# Mutational analysis of a nanobody against a DUF2513 domain-containing protein

The target was a DUF2513 domain-containing protein from Latilactobacillus.

Target sequence: MKLNHDCVRDVLLEIESFPLRDFPLQLADLKKTPDQYSLEDTVYSLQQLMDAGYITGTCKMDFAGNYMLIIRTITWEGNKFLDNIRNPKIWSETTTTVAKKVGNASLNILSSVASKLITSSLGL

Starting nanobody, numbered sequentially along the chain: QVQLQESGGGLVQAGGSLRLSCAASGRTDGIIQMGWFRQAPGKEREFVAAIYLSSGKTYDADSVKGRFAISRDNAKNTVYLQMNSLKPEDTAVYYCAALAEVRIGGKWRQEDYWGQGTQVTVSS

A model of the two together, with the target as the first chain:
């Protein structure tokens, strides 16, 4: 299963849009990302975000064989990642740079490239 | 931490009906889904039906669709399996199951819990 980086960014932005009192979220609470990318890409993106430590939560198969996915928080590292990738111009430049130079990259590399582009744009 | 108690099993003629009940006790506030599985002698345990307690959404195995119906009474922390048009091949031990999110050792986990089982015997 190939990770869709745009799906990762957009599902994390959707999670951020919920007020704190709505947490924990269930997969069914996410209405935008599964419509845009598919359920399979959305679930995979959430699993990768959990493995990266950017969100906390659990994912298990329910009794009927469907994914049961609970999202509890965006972590400190997840917020740093999100802030690096939030700007659409930075994100477009990040994904283009990665695609051109290496083809694909892990989330921590995407975050590092985005961070470098941000500091360059600020003259740092 | 969740205890499940089944009732309602017994002997019934083919074509007849039975209603199974499963009452949950203990730490029931974390239960997300409840359901029924069955195991005939010499066979693996198989899924029968499940219900999400908050939404009421149900799932049925193809082998029982149209004949069995799962329902809930959240005030009593109880689910029911209405079994109609029973066939000799429905003969099995029926197990209640619950899928819960619980806090163990300071960490959130998804855990499944099982009842002791109740015998259903369908005579021809």
């Amino acid at each position: 299963m190939k990770l869709n980086h745009d799906c990762v960014r957009d599902v994390l932005l959707e999670i951020e849009s919920f007020p704190l009192r709505d947490f924990p979220l269930q997969l069914a609470d996410l209405k935008k990302t599964p419509d845009q990318y598919s359920l399979e890409d959305t679930v995979y993106s959430l699993q990768q975000l959990m493995d990266a430590g950017y969100i906390t939560g659990t994912c298990k198969m329910d009794f009927a064989g469907n994914y049961m996915l609970i999202i509890r928080t965006i972590t400190w590292e997840g917020n740093k990642f999100l802030d690096n990738i939030r700007n659409p111009k930075i994100w477009s430049e990040t994904t283009t740079t990665v695609a051109k130079k290496v083809g694909n990259a892990s989330l921590n590399i995407l975050s590092s490239v985005a961070s470098k582009l941000i500091t360059s744009s600020l003259g740092l | 931490q969740v205890q499940l108690q089944e009732s309602g099993g017994g002997l019934v003629q083919a074509g007849g009906s039975l209603r199974l009940s499963c009452a949950a006790s203990g730490r029931t506030d974390g239960i997300i889904q409840m359901g029924w599985f069955r195991q005939a002698p010499g066979k693996e345990r198989e899924f029968v039906a499940a219900i999400y307690l908050s939404s009421g959404k149900t799932y049925d195995a193809d082998s029982v669709k149209g004949r069995f119906a799962i329902s809930r009474d959240n005030a009593k922390n109880t689910v029911y399996l209405q079994m109609n048009s029973l066939k000799p091949e429905d003969t099995a031990v029926y197990y209640c199951a619950a899928l819960a999110e619980v806090r163990i050792g300071g960490k959130w986990r998804q855990e499944d819990y099982w009842g002791q089982g109740t015998q259903v015997t369908v005579s021809s």

All structures and binding outcomes described here were predicted by computation, and none was measured.

## CDR2 and the contact with target Phe63

The first mutant, S54R+K57R, altered two CDR2 residues that made no consistent contact with the target. The predicted change in binding was an increase, and the mutant became the running best. Arg54 lay against target Gln26 and formed a salt bridge with Asp29, on a target helix, while Arg57 remained unengaged. A long cationic side chain reaching a carboxylate beyond the range of serine plausibly explained the gain, although the mutations were not tested separately.

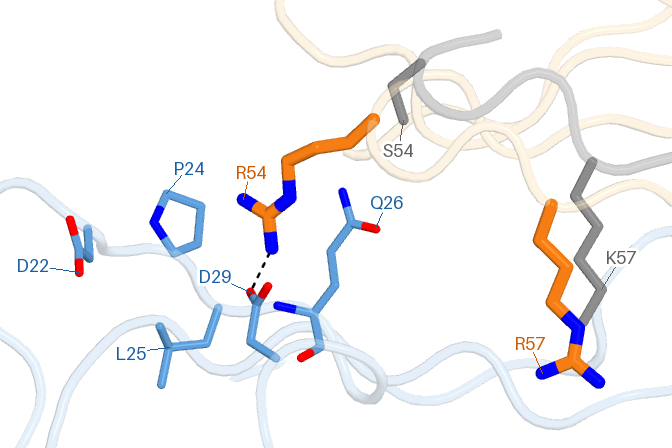
S54R+K57R near target Pro24, Gln26 and Asp29, with old side chains in gray, new ones in orange and target residues in blue. Each close-up shows one of several predicted models, with close polar atoms joined by dashes; the text counts only contacts that most of the models share.

A97L enlarged a CDR3 alanine that rested against Phe63, in a target loop. The resulting nanobody was predicted to be a far looser binder than the running best and was set aside. Leu97 still touched Phe63, but binder Asp112 no longer did. Because several binder residues already surrounded this ring, the leucine probably crowded its pocket.

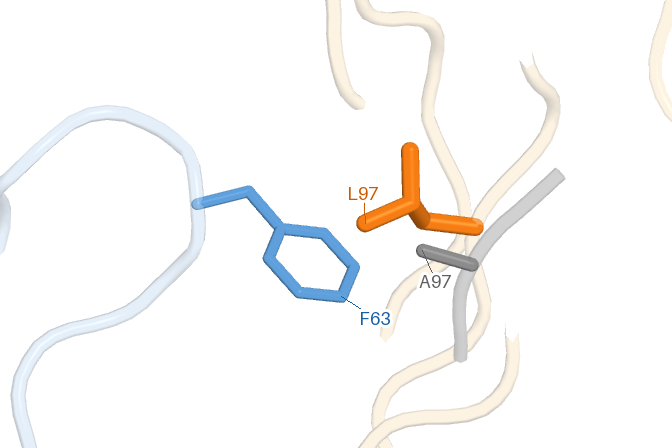
A97L beside target Phe63.

## The margins of the interface

I32L+R109E combined a change to CDR1 Ile32, which touched target Gln26, Met68 and Ile70, with a charge reversal at CDR3 Arg109, which only grazed target Thr58. With these mutations, the binder was expected to bind more tightly, and both were carried forward. Leu32 kept Met68 and Ile70 but left Gln26, and Glu109 stayed peripheral. Elsewhere, binder Tyr52 and Tyr59 gained hydrogen bonds to target Asn66, and Asp112 recovered a salt bridge to target Lys60 that the first mutant had lost. The benefit may have come from a subtle reseating of the loops, but could not be assigned to either mutation.

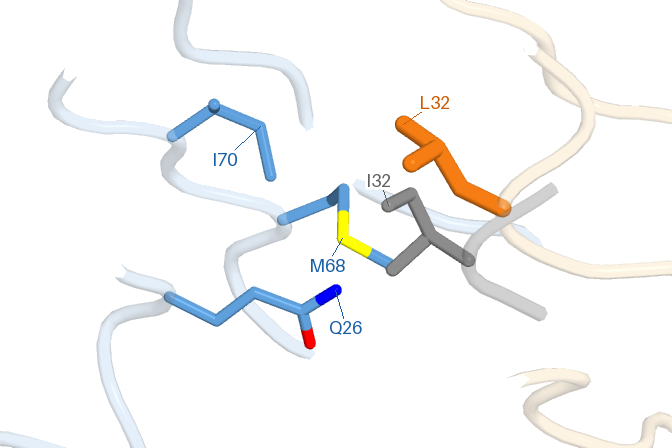
I32L among target Gln26, Met68 and Ile70.

R54S+E109R restored two starting residues, replacing the arginine that engaged target Gln26 and Asp29 and the glutamate near Thr58. Introduced into the running best, it produced a predicted loss in binding and was not kept. Ser54 scarcely reached Gln26 and made no salt bridge, while Arg109 remained marginal. This supported a role for the pairing with Asp29, though the charge at binder position 109 could also have contributed.

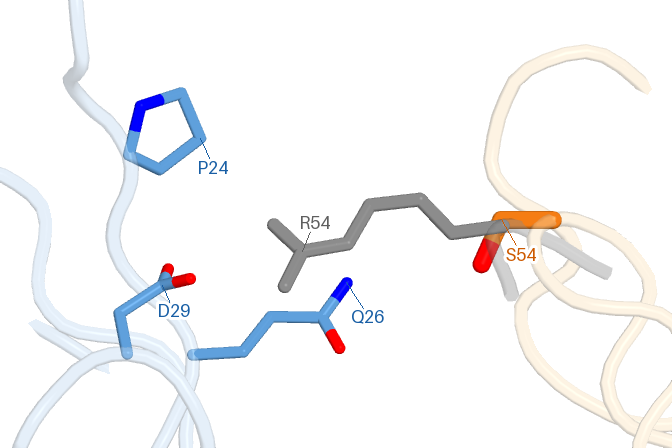
R54S near target Pro24, Gln26 and Asp29.

## Contacts around target Asp62, Asn66 and Arg72

In Q33I+W108Q, the first mutation replaced a CDR1 glutamine that lay against target Asp62 and Phe63, hydrogen bonding to the former and to the backbone of the latter. The second replaced a CDR3 tryptophan resting on target Arg72. The pair was predicted to be strongly unfavorable for binding and was discarded. No reliable complex was obtained, so the new contacts were unknown. Isoleucine cannot make the hydrogen bonds of an amide, and glutamine lacks the broad face of an indole, so either loss might have mattered.

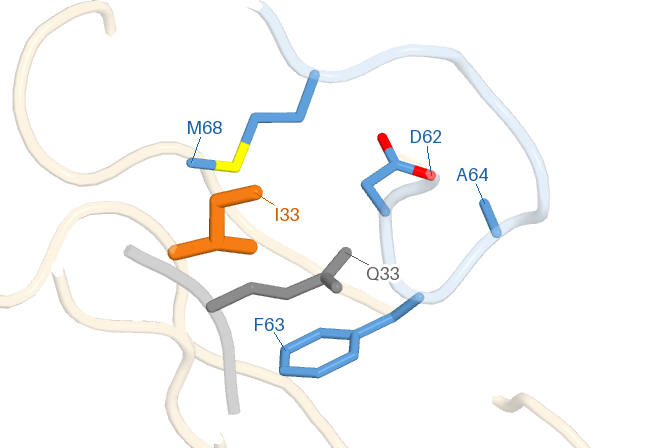
Q33I with target Asp62, Phe63, Ala64 and Met68.

A98V+W108E changed CDR3 Ala98, at the fringe of target Phe63, together with the same tryptophan on Arg72. The predicted change in binding was a large decrease, leaving the running best in place. Val98 remained marginal, while Glu108 kept contact with Arg72 and formed a salt bridge to it. However, the binder's hydrogen bonds to Asn66 disappeared, as did one from Gln110 to the Thr58 backbone. An ion pair may have been a poor substitute for an aromatic ring against arginine, or the branched valine may have disturbed CDR3.

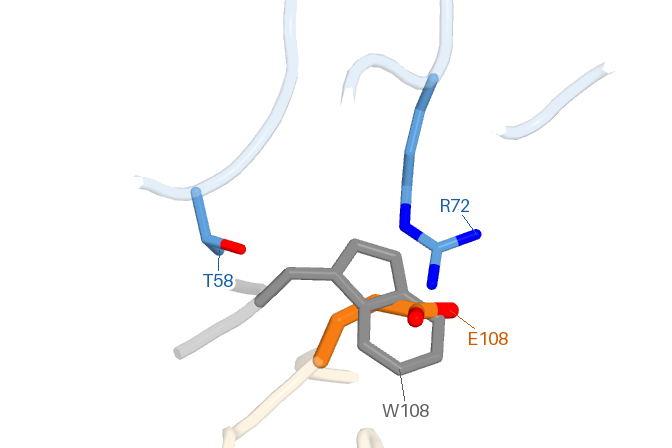
W108E near target Thr58 and Arg72.

Q33R altered only the glutamine bonded to target Asp62 and the Phe63 backbone. This mutant was predicted to be a much looser binder than the running best and was dropped. Its placement on the target was too uncertain to yield contacts. Although arginine complements aspartate in charge, it was probably too long for a site where a compact amide satisfied side chain and backbone together.

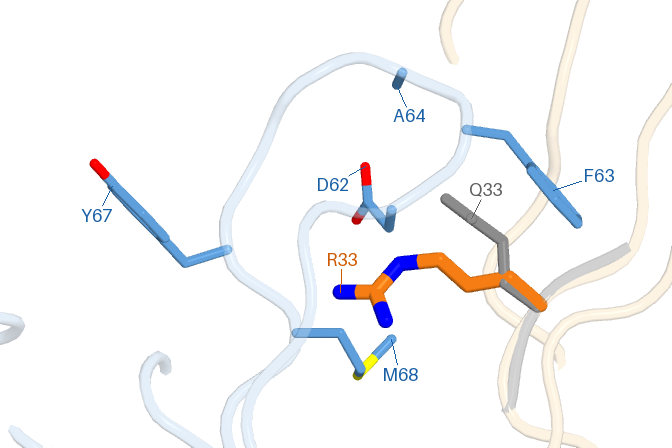
Q33R laid onto the pose of the earlier design, with target Asp62, Phe63, Ala64, Tyr67 and Met68.

G35P+Y52F replaced CDR1 Gly35, which brushed target Phe63, and CDR2 Tyr52, which hydrogen bonded to target Asp62 and Asn66 and touched Met68. With this pair, the binder was expected to bind far less tightly, and neither mutation was retained. Again, no dependable binding mode emerged. Proline restricts the backbone and removes its amide hydrogen, so it may have distorted the nanobody strand, but its effect could not be separated from removal of the tyrosine hydroxyl.

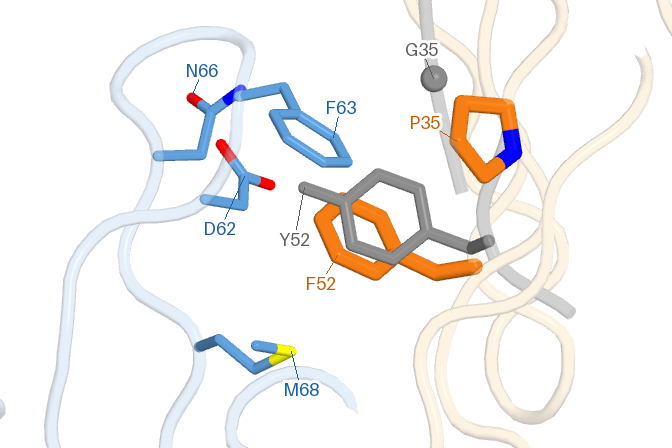
G35P+Y52F near target Asp62, Phe63, Asn66 and Met68.

Y59F+E109Y removed the hydroxyl of CDR2 Tyr59, which touched target Ala64 and hydrogen bonded to Asn66, and replaced the peripheral Glu109. Introduced into the running best, it caused a large predicted loss in binding and was rejected. Phe59 retained only Ala64, binder Tyr52 also lost its bond to Asn66, and Tyr109 merely skimmed Thr58. These changes did not establish whether the lost polar contacts or the lost negative charge was responsible.

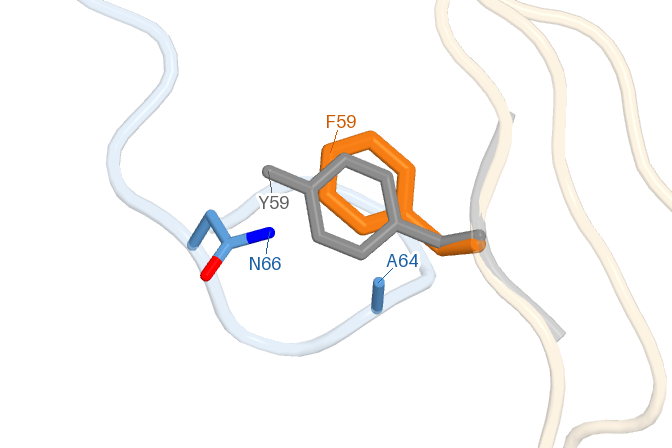
Y59F beside target Ala64 and Asn66.

Y52I substituted a smaller aliphatic residue for the tyrosine that contacted target Asp62, Asn66 and Met68. It was predicted to be favorable for binding and became the running best. Ile52 made only glancing contact with Gln26, Asp62 and Met68, and neither it nor Tyr59 hydrogen bonded to Asn66. The contacts did not explain the gain, though removing a bulky ring may have eased the fit. The bonds to Asn66 thus appeared dispensable, making their loss a doubtful explanation for the earlier declines.

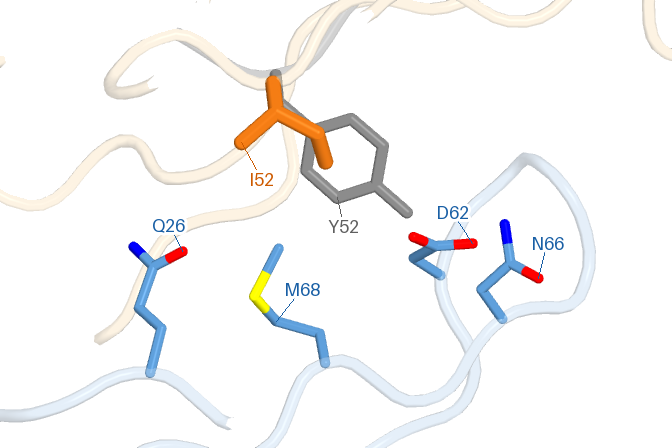
Y52I with target Gln26, Asp62, Asn66 and Met68.

## CDR3 and CDR1 against the target strands

E101M+Q110T changed two polar CDR3 residues, both hydrogen bonded to target Thr58. Glu101 also touched Ile70 and formed a salt bridge with Arg72, while Gln110 lay along Lys60 and Met68 and bonded to the Met68 backbone. The predicted change in binding was a steep decrease, so the running best stood. Met101 touched only Pro24 and Ile70, and Thr110 only Met68. Dismantling the polar network across the target strands was the likely cause, with the share of each mutation unresolved.

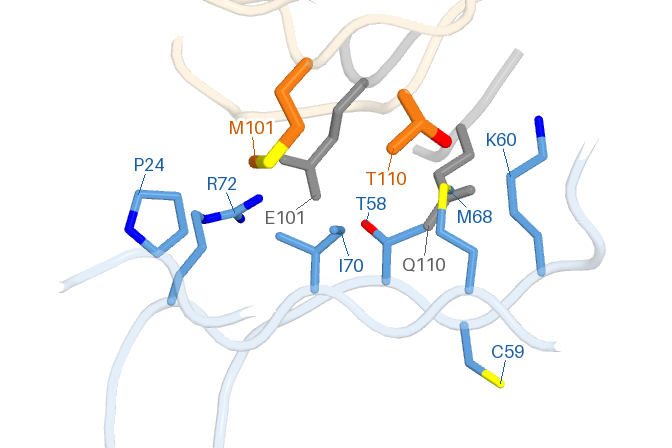
E101M+Q110T near target Pro24, Thr58, Lys60, Met68, Ile70 and Arg72.

L32F+L99Q replaced CDR1 Leu32, on target Met68 and Ile70, and CDR3 Leu99, against target Asp62, Phe63 and Met68. The mutant was predicted to be a considerably looser binder than the running best and was not pursued. Phe32 kept the same partners. Gln99 gained hydrogen bonds to the backbone of Met61 and Phe63 but left Met68, as did the side-chain packing of binder Gln110, and the Asp112 salt bridge to target Lys60 broke. The new bonds may not have repaid the burial of an amide in a largely nonpolar site, or the larger Phe32 may have displaced its neighbors.

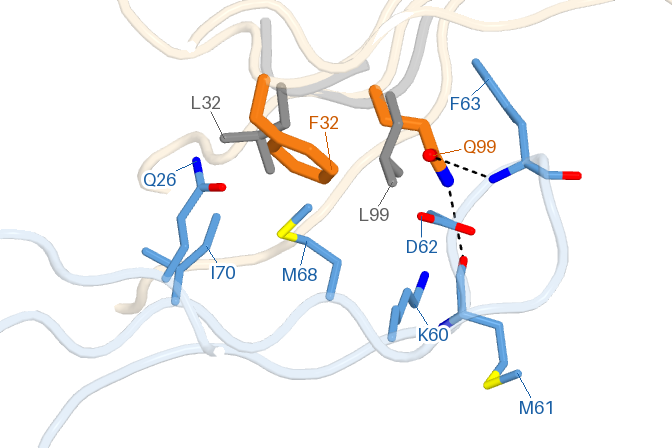
L32F+L99Q among target Met61, Asp62, Phe63, Met68 and Ile70.

Q33R+L99V changed the binder glutamine and leucine that both adjoined target Asp62 and Phe63. With these mutations, the binder was expected to bind much less tightly, and they were discarded. The complex could not be modelled with confidence. Since Q33R alone had behaved similarly, this result revealed little about valine at position 99.

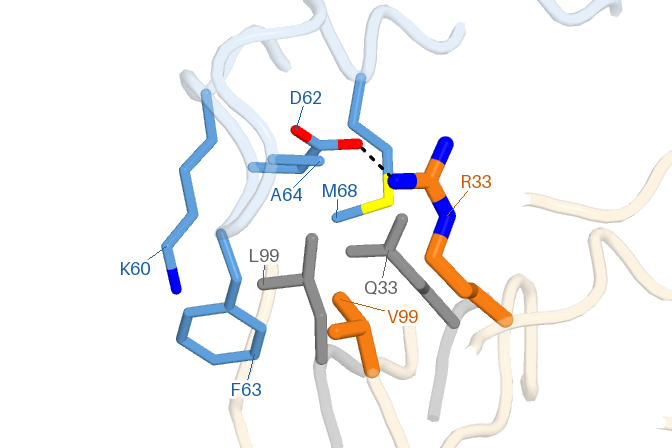
Q33R+L99V near target Asp62, Phe63, Ala64 and Met68.

Q110L replaced the CDR3 glutamine that spanned target Thr58, Lys60 and Met68 with a nonpolar residue of similar size. Introduced into the running best, it produced a large predicted loss in binding and was not adopted. Leu110 touched the same residues plus Cys59, and its backbone hydrogen bonded to Lys60, but the bonds to Thr58 and the Met68 backbone were gone. This single mutation suggested that broader nonpolar contact could not replace the hydrogen bonding of the amide.

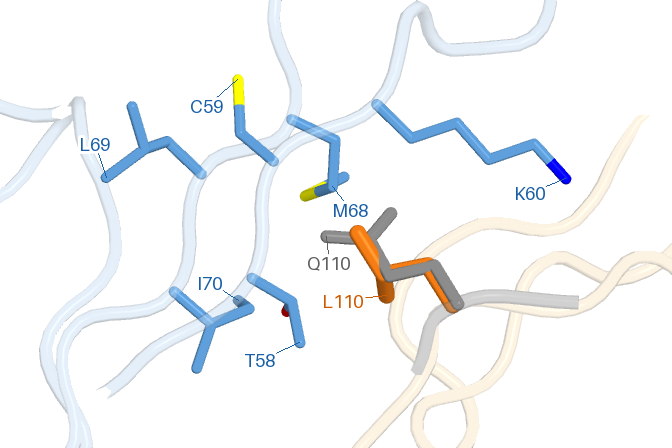
Q110L against target Thr58, Cys59, Lys60 and Met68.

L32V+L99V shortened both binder leucines that flanked target Met68. The pair was predicted to be strongly unfavorable for binding and was not kept. Val32 still reached Met68 and Ile70, whereas Val99 retained Phe63 but lost Asp62 and Met68. Underfilling at position 99 was a plausible cause, consistent with the loss of Met68 contact by Gln99, although neither change was isolated.

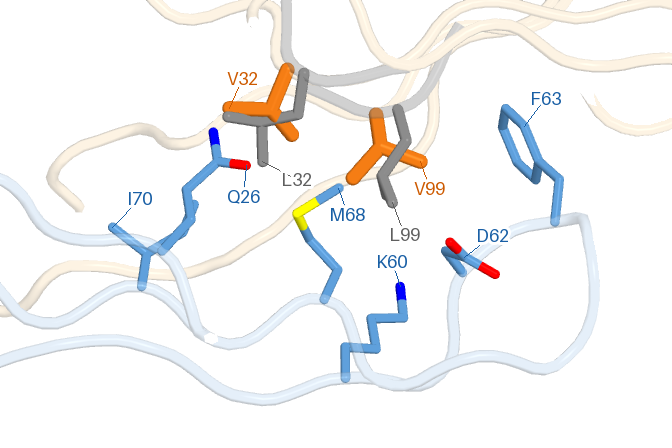
L32V+L99V near target Asp62, Phe63, Met68 and Ile70.

## What the target favors in a binder

The best design carried I32L+Y52I+S54R+K57R+R109E. Its interface was modelled with confidence, and it was predicted to bind far better than the starting nanobody.

Final sequence: QVQLQESGGGLVQAGGSLRLSCAASGRTDGILQMGWFRQAPGKEREFVAAIILRSGRTYDADSVKGRFAISRDNAKNTVYLQMNSLKPEDTAVYYCAALAEVRIGGKWEQEDYWGQGTQVTVSS

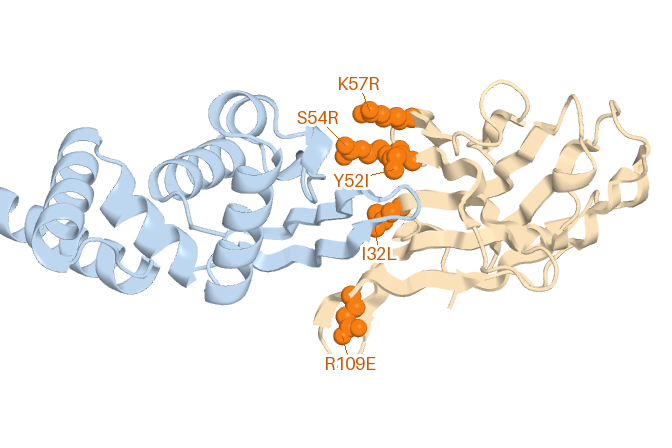
The whole final complex, with the target in pale blue, the binder in pale orange and side chains that differ from the start as orange spheres.

The predictions favored a close-fitting pocket for target Phe63, built from binder framework residues Phe37 and Phe47, a small Ala97 and a full-length Leu99, with Tyr59 against the neighboring target Ala64. Leucines at binder positions 32 and 99 suited the nonpolar surface around target Met68. The clearest polar preferences were for glutamine at binder position 33, facing target Asp62 and the Phe63 backbone, and at 110, facing Thr58 and the Met68 backbone.

Around this core, the favored design paired binder Arg54 with target Asp29, Glu101 with Arg72 and Asp112 with Lys60, and laid Trp108 against Arg72, although none of these was tested alone. Isoleucine was preferred to tyrosine at binder position 52, even at the cost of hydrogen bonds.

The predictions argued most directly against leucine at binder positions 97 and 110 and arginine at 33. Paired mutations also counseled against proline at 35, a shorter or polar residue at 99, and replacing Glu101 or Trp108. Added salt bridges or hydrogen bonds did not reliably improve predicted binding when the existing fit was disturbed.